Nanobody recognition of a PqqD family protein

The target is a PqqD family protein from Motilibacter, or possibly one domain of it: MRIRSDGLAARSFDAETVVLDLEKSQYLTLNETGSLLYELLRQERTMDELVDAVVAEYNVDRVIAMRDVEAFVGSLREHGLLTGSDVLA

The starting nanobody, numbered sequentially like the target, is: QVQLVESGGGLVQAEGSLRLSCLVSGDVSGINNMGWYRQAPGKQREFVARIYSSGIKIYADSVRGRFTISKDNSKKTLYLQMGSLQPEDTAVYYCRLKTSRVYWGQGTQVTVSS

Predicted structure:
Amino acid sequence: MRIRSDGLAARSFDAETVVLDLEKSQYLTLNETGSLLYELLRQERTMDELVDAVVAEYNVDRVIAMRDVEAFVGSLREHGLLTGSDVLA
Amino acid sequence: QVQLVESGGGLVQAEGSLRLSCLVSGDVSGINNMGWYRQAPGKQREFVARIYSSGIKIYADSVRGRFTISKDNSKKTLYLQMGSLQPEDTAVYYCRLKTSRVYWGQGTQVTVSS
Repeated sequence: MRIRSDGLAARSFDAETVVLDLEKSQYLTLNETGSLLYELLRQERTMDELVDAVVAEYNVDRVIAMRDVEAFVGSLREHGLLTGSDVLA
Repeated sequence: QVQLVESGGGLVQAEGSLRLSCLVSGDVSGINNMGWYRQAPGKQREFVARIYSSGIKIYADSVRGRFTISKDNSKKTLYLQMGSLQPEDTAVYYCRLKTSRVYWGQGTQVTVSS
């Protein structure tokens, strides 16, 4: 899975990310974990790769990391931002 | 059945602030894919803001930096903190929930005087 690159522009501010959706005249705000995941998803990634990155960065339990990553990916899918193969685990 | 009830609207002077609330009642497990829309007289209903359970927040460019969407799952309530209000923000504000269906509230009037 990856985030579509066309029509989006992102800037990071202190550990948060603002993503401009030029096609919809909207912008998104991402917290620190969302910013990490957004940057990783600029390339094709699997669920395991995303969860591994969250565990490594924040030293959290893998079950908690997986739940948080699943929620983030689900939100991207619901908003229509995902492209490529959707690998859920 | 799901119902949405907005509150917190009113009359405010330009550069003022308001906080809108949307109470969710019915069989809903949590606040996800909920947001605010508004409709000014003679205009189409337009998107204002949306929040996902992941914490992703989305805003229309027209409210950038002035409005903040938030939620409280324990109170089943969605909020819109509106700051730096301008007369152009005058509208009926509607709460929206998207599940397998779309639910709308009845709306709350916001009037910004100069």

All structures here are computer models, and the effects on binding are predicted from their interfaces, not measured.

The first mutant combines Tyr52Met, Ile56Asn, Lys57Asn and Tyr59Leu in the nanobody's CDR2. Tyr52 lies against the target's Ser75, Glu78 and His79, hydrogen-bonding to the histidine. Ile56 contacts target Leu30, Phe72 and Leu76, while Lys57 and Tyr59 pair through their backbones with target Thr29 and Tyr27. Binding is predicted to weaken greatly, and no reliable pose emerges. A polar asparagine among hydrophobic residues is one plausible cost, but the four effects cannot be separated.

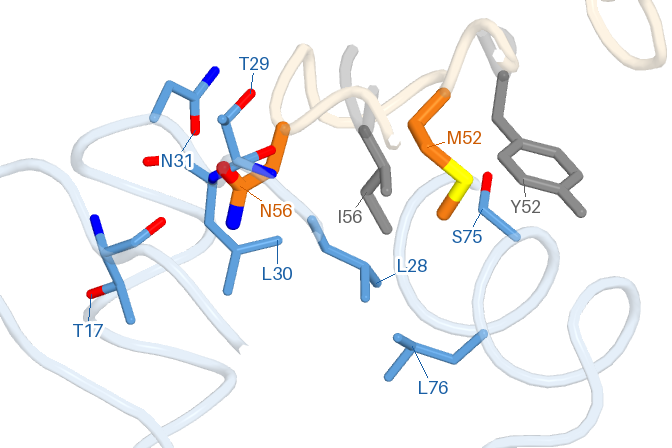
Tyr52Met and Ile56Asn are overlaid on the earlier pose near target Leu30, Ser75 and Leu76, with old side chains gray, new ones orange and target residues blue. In every panel, a dashed line is a polar contact in that particular model; only those that persist from model to model count as bonds in the text.

Ile56Met alone changes the side chain facing target Leu30, Phe72 and Leu76. The modelled interaction gets stronger, making this the best design so far. Methionine keeps Leu30 and reaches target Ser75 and His79 in place of the other two, although nanobody Asn32 loses a hydrogen bond to target Glu78. A flexible, unbranched chain may fit better between the target's strand and helix while keeping the site nonpolar.

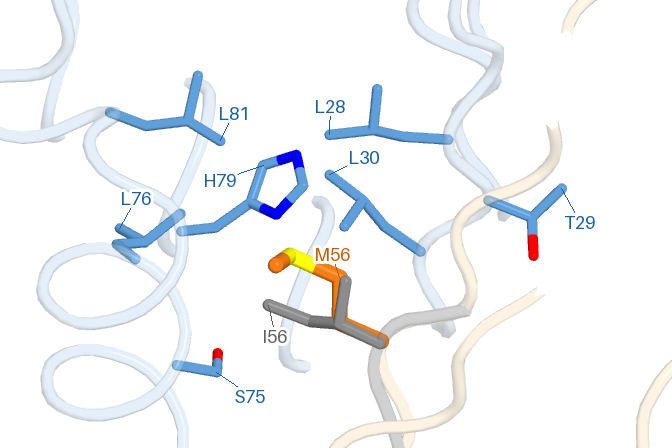
Ile56Met is shown with target Leu28, Leu30, Ser75, Leu76 and His79.

With Met56 in place, Ile58Tyr alters a CDR2 residue nestled against target Gln26, Leu28 and His79. The substitution is predicted to weaken binding severely. The complex cannot be modelled with confidence, so the new contacts are unknown, but a rigid ring may not fit a space that suits isoleucine.

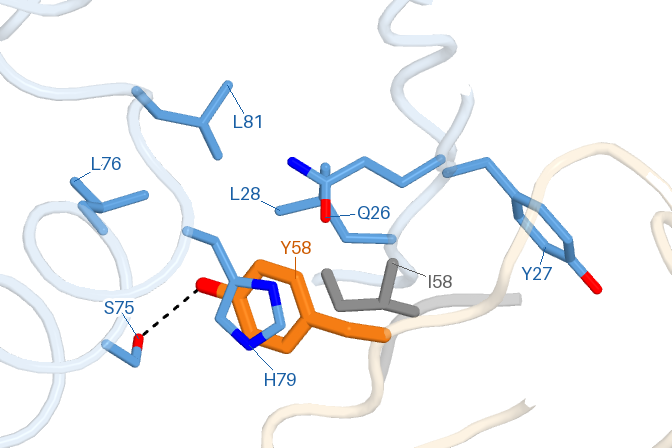
Ile58Tyr is shown with target Gln26, Leu28 and His79.

Ser54Thr adds a methyl group to a CDR2 serine that touches target Ala71 and Phe72 and hydrogen-bonds to Ser75. The modelled interaction becomes much weaker. Threonine keeps the packing and makes a backbone hydrogen bond to target Asn31, but the Ser75 bond disappears, as does a salt bridge from nanobody Lys98 to target Glu78. Even a small branch seems to alter how the loop sits against the helix.

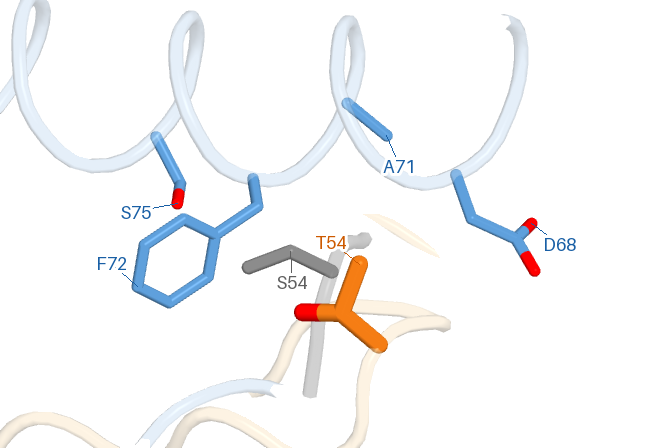
Ser54Thr is shown with target Asp68, Ala71, Phe72 and Ser75.

Tyr59Phe removes the hydroxyl from a residue that rests on target Tyr27 and pairs with its backbone. Predicted binding is essentially unchanged, and Tyr59 stays for now. Phenylalanine makes both contacts, suggesting that neither needs the hydroxyl.

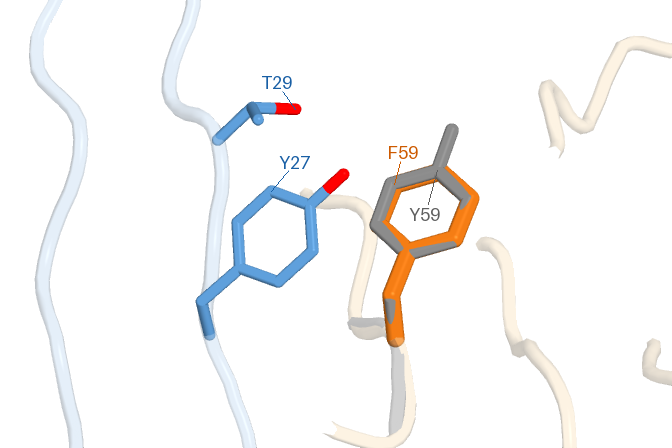
Tyr59Phe is shown with target Tyr27 and Thr29.

Ser54Met puts a longer, nonpolar chain at the serine beside target Ala71, Phe72 and Ser75. This is predicted to weaken binding substantially. Methionine reaches target Thr33, Asp68 and Phe72 but gives up the Ser75 hydrogen bond. Elsewhere, partners of target Glu78 change and nanobody Phe47 leaves target Gln26, so accommodating the chain probably disturbs the wider interface.

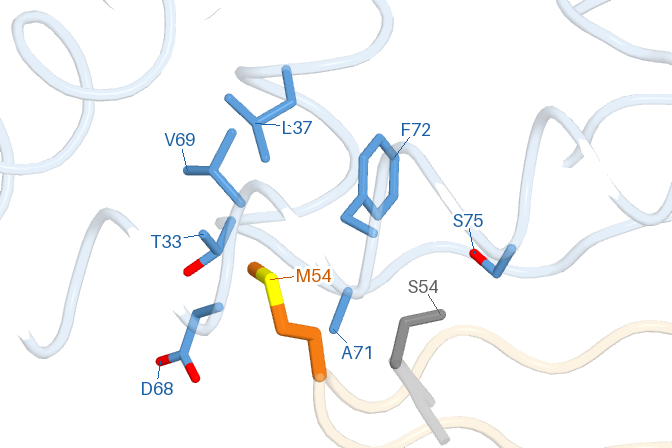
Ser54Met is shown with target Thr33, Asp68, Phe72 and Ser75.

Ser54Arg replaces the same serine, and its hydroxyl bond to target Ser75, with a long cation. The modelled interaction is far weaker, with no dependable pose. Although target Asp68 is nearby, a charge may be hard to accommodate so close to Ala71 and Phe72.

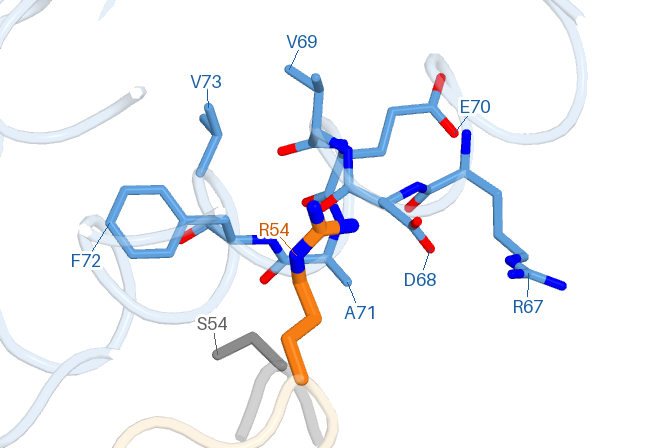
Ser54Arg is overlaid on the earlier pose near target Asp68, Ala71 and Phe72.

Val102Asp changes a CDR3 residue that has no lasting contact with the target. Predicted binding hardly moves, and the substitution is not kept. Aspartate also stays clear of the target, and the loss of the bridge between nanobody Lys98 and target Glu78 suggests that this ion pair contributes little.

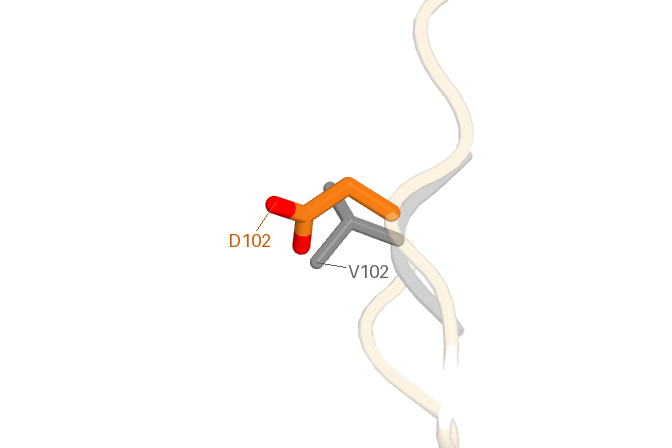
Val102Asp is shown with no target residue close enough to draw.

Tyr52Lys replaces the ring that lies along target Ser75, Glu78 and His79. A large weakening of binding is predicted. Lysine touches Ser75 and forms a salt bridge with Glu78, but His79 loses its contacts with nanobody residues 50, 52 and 56. An ion pair that must compete with water appears to be poor compensation.

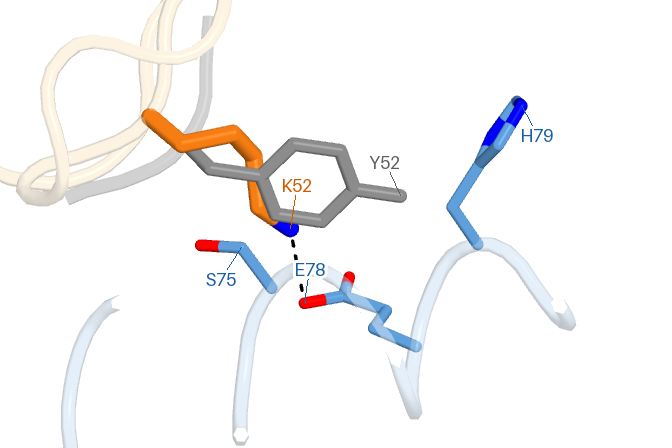
Tyr52Lys is shown with target Ser75, Glu78 and His79.

Another mutant combines Asn33Arg in CDR1 with Tyr52Asp, Lys57Val and Tyr59Arg. Asn33 only grazes target Glu78, Tyr52 covers target Ser75, Glu78 and His79, and residues 57 and 59 pair with the target strand. The modelled interaction weakens sharply. Yet Arg33 bridges to Glu78, Asp52 hydrogen-bonds to Ser75, Arg59 bonds to target Tyr27 and Thr29, and the strand pairing survives. Nanobody Ser54 loses its hold on target Ala71 and Ser75, and the new charges may be costly to desolvate, but no single cause can be identified.

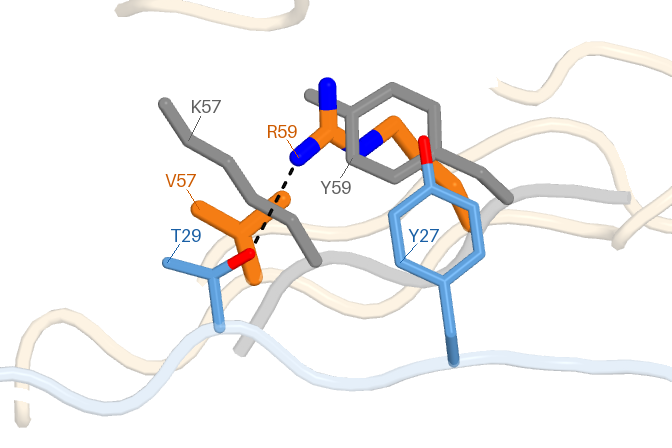
Tyr59Arg and Lys57Val are shown with target Tyr27 and Thr29.

Ile58Leu moves the branch point of the side chain that meets target Gln26, Leu28 and His79. It is predicted to weaken binding greatly. Leucine retains Leu28 and His79 but loses Gln26, and nanobody Arg50 and Tyr52 both lose their hydrogen bonds to His79. Taken with the tyrosine result, this implies that the site selects for shape as well as hydrophobicity.

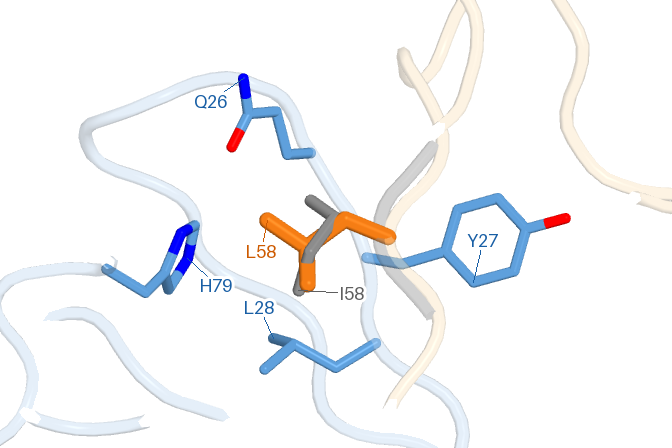
Ile58Leu is shown with target Gln26, Leu28 and His79.

Ile31Met, Tyr52Asn, Ser54Gly and Lys57Gln are made together. Ile31, in CDR1, has no persistent target contact, Tyr52 and Ser54 flank target Ser75, and Lys57 pairs with the backbone of target Thr29. The modelled interaction strengthens, and all four join Met56 in the best design so far. Met31 remains uninvolved, Asn52 touches target Ala71 and hydrogen-bonds to Ser75, Gly54 lightly brushes the surrounding helices, and Gln57 adds a hydrogen bond to Thr29. Nanobody Phe47 moves onto target His79, and Arg50 bridges to target Glu78. Smaller residues may let the loop settle closer, though the gain belongs to the set as a whole.

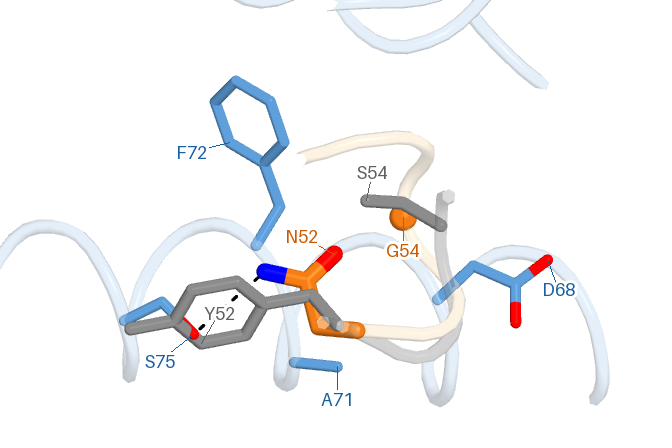
Ser54Gly and Tyr52Asn are shown near target Ala71, Phe72 and Ser75, with the old binder laid onto the new pose.

Gly54Asp introduces a carboxylate where glycine skims target residues including Asp68, Ala71 and Phe72. Predicted binding drops steeply, and no trustworthy pose is found. Crowding, burial of charge and repulsion from Asp68 are all possible causes.

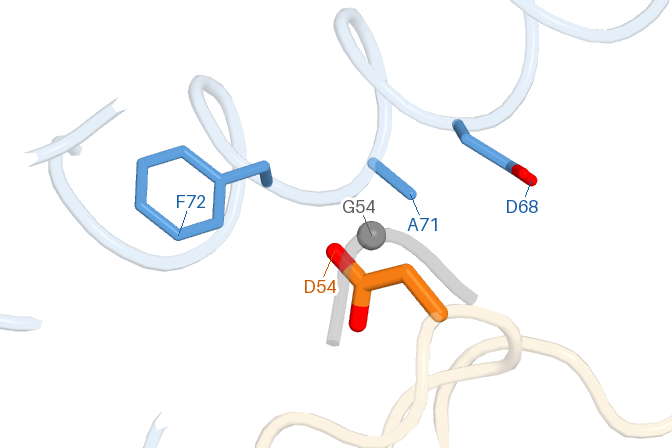
Gly54Asp is shown with target Asp68, Ala71 and Phe72.

Tyr59Phe now returns in the altered loop, where tyrosine still rests on target Tyr27 and pairs with its backbone. This time it is predicted to strengthen binding, and Phe59 is carried forward. The contacts are the same and do not explain the gain, but a substitution's effect can evidently depend on its background.

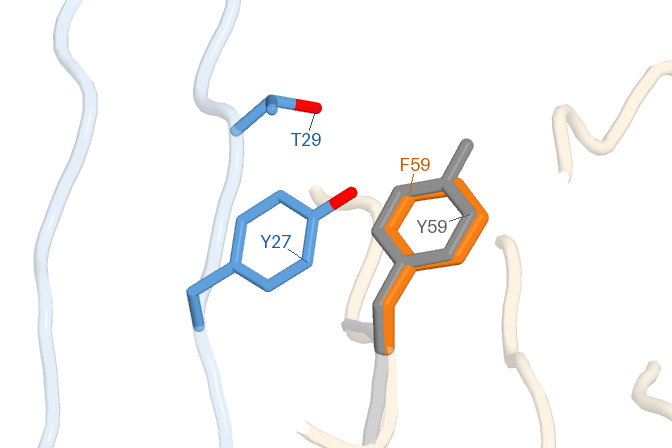
Tyr59Phe is shown in this background with target Tyr27 and Thr29.

Arg50Asn shortens a CDR2 residue that bridges to target Glu78 and both touches and hydrogen-bonds to His79. The modelled interaction gets stronger, so Asn50 enters the best design so far. Asparagine hydrogen-bonds to target Ser75, nanobody Gly54 gains a backbone bond to target Gly34, and Met56 and Asp61 add packing, while Asn52 loses a bond to the backbone of target Ala71. Removing a bulky cation probably permits a closer fit that outweighs its salt bridge.

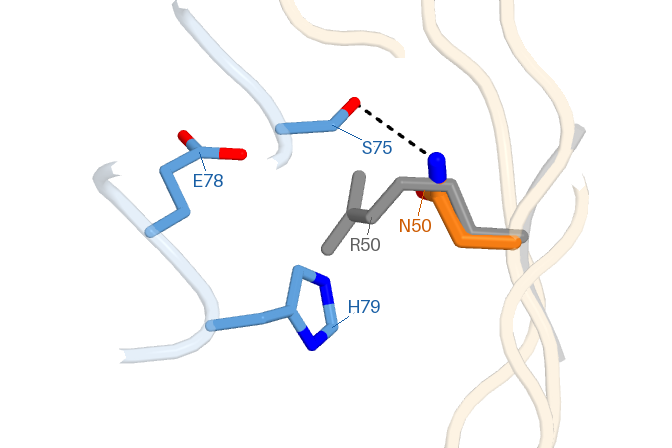
Arg50Asn is shown with target Ser75, Glu78 and His79.

Asn50Tyr, Ser53Arg, Gly55Glu and Phe59Asn change four CDR2 positions. Asn50 and Ser53 hydrogen-bond to target Ser75 and Asp68, and Gly55 and Phe59 pair with the backbones of target Asn31 and Tyr27. The combination is predicted to weaken binding considerably. The nanobody adopts a different pose, with Tyr50 on target Phe72 and Ser75, Arg53 bridging to Asp68, and Asn59 pairing with Thr29 instead of Tyr27. Added bulk and the missing ring may together push the strands out of register.

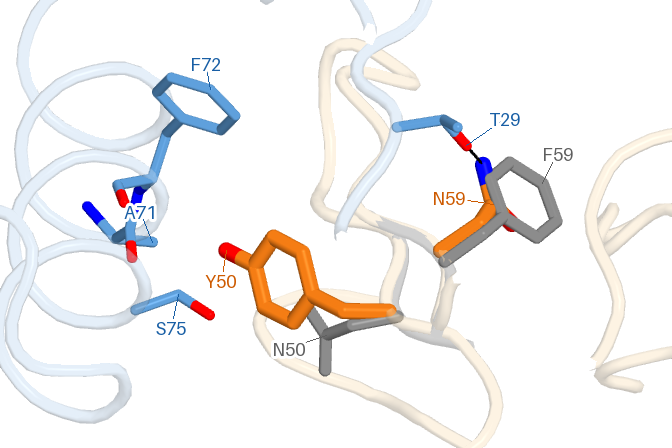
Asn50Tyr and Phe59Asn are shown near target Thr29, Phe72 and Ser75, with the old binder laid onto the new pose.

Gly54Tyr places a ring on the residue whose backbone bonds to target Gly34. The modelled interaction weakens, though less than with aspartate. Tyrosine packs against target Thr33, Leu37, Asp68, Val69 and Phe72, but the Gly34 bond goes, it takes over nanobody Gly55's backbone bond to target Asn31, and nanobody Ser53 loses its hydrogen bond to Asp68. The new packing apparently repays only part of the cost of rearranging the loop.

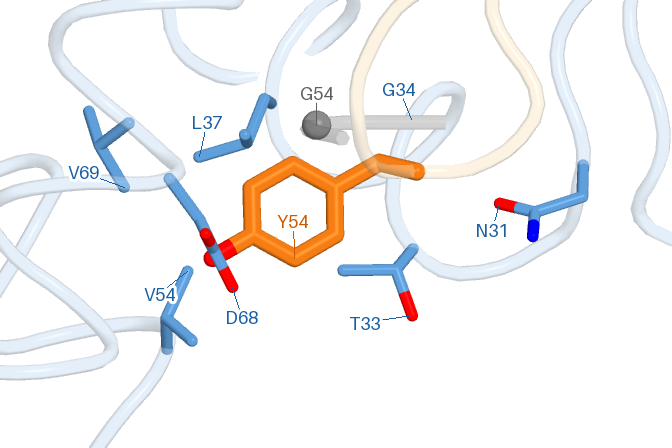
Gly54Tyr is shown with target Asn31, Thr33, Gly34, Leu37, Asp68 and Val69.

The best design overall carries Ile31Met, Arg50Asn, Tyr52Asn, Ser54Gly, Ile56Met, Lys57Gln and Tyr59Phe. Its interface is confidently modelled, and it is predicted to bind far more strongly than the starting nanobody. Its sequence is: QVQLVESGGGLVQAEGSLRLSCLVSGDVSGMNNMGWYRQAPGKQREFVANINSGGMQIFADSVRGRFTISKDNSKKTLYLQMGSLQPEDTAVYYCRLKTSRVYWGQGTQVTVSS

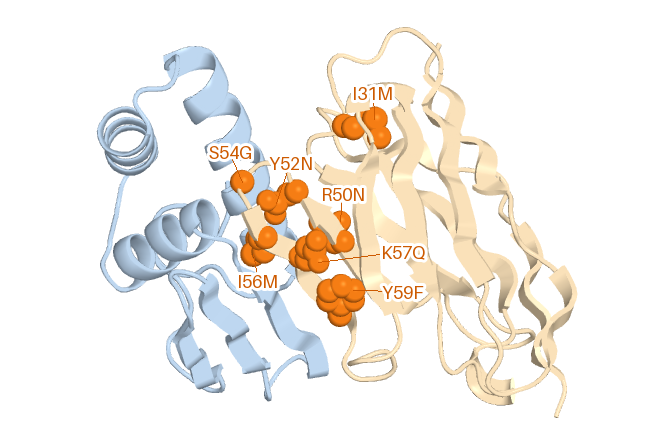
The whole final complex is shown with the target pale blue, the binder pale orange and the side chains that differ from the start as orange spheres.

For this target, the predictions favor a binder whose backbone runs along the exposed strand, with residues 55, 57, 59 and 61 pairing with target Asn31, Thr29, Tyr27 and Ser25. Nonpolar side chains support that pairing: a flexible methionine at 56 among target Leu28, Leu30, Phe72 and Leu76, isoleucine at 58 against Gln26, Leu28 and His79, and phenylalanine at 59 on Tyr27. Facing the helices, they favor compact, neutral residues, with asparagines at 50 and 52 bonding to target Ser75, serine at 53 bonding to Asp68, and glycine at 54, although residues 52 and 54 were adopted only as part of a group. Outside CDR2, Phe47 covers target His79 and Arg96 pairs with Glu78. The models argue against anything larger than serine at 54, especially a charged residue, against reshaping Ile58 or shifting the strand register, and against adding salt bridges at the expense of a close fit.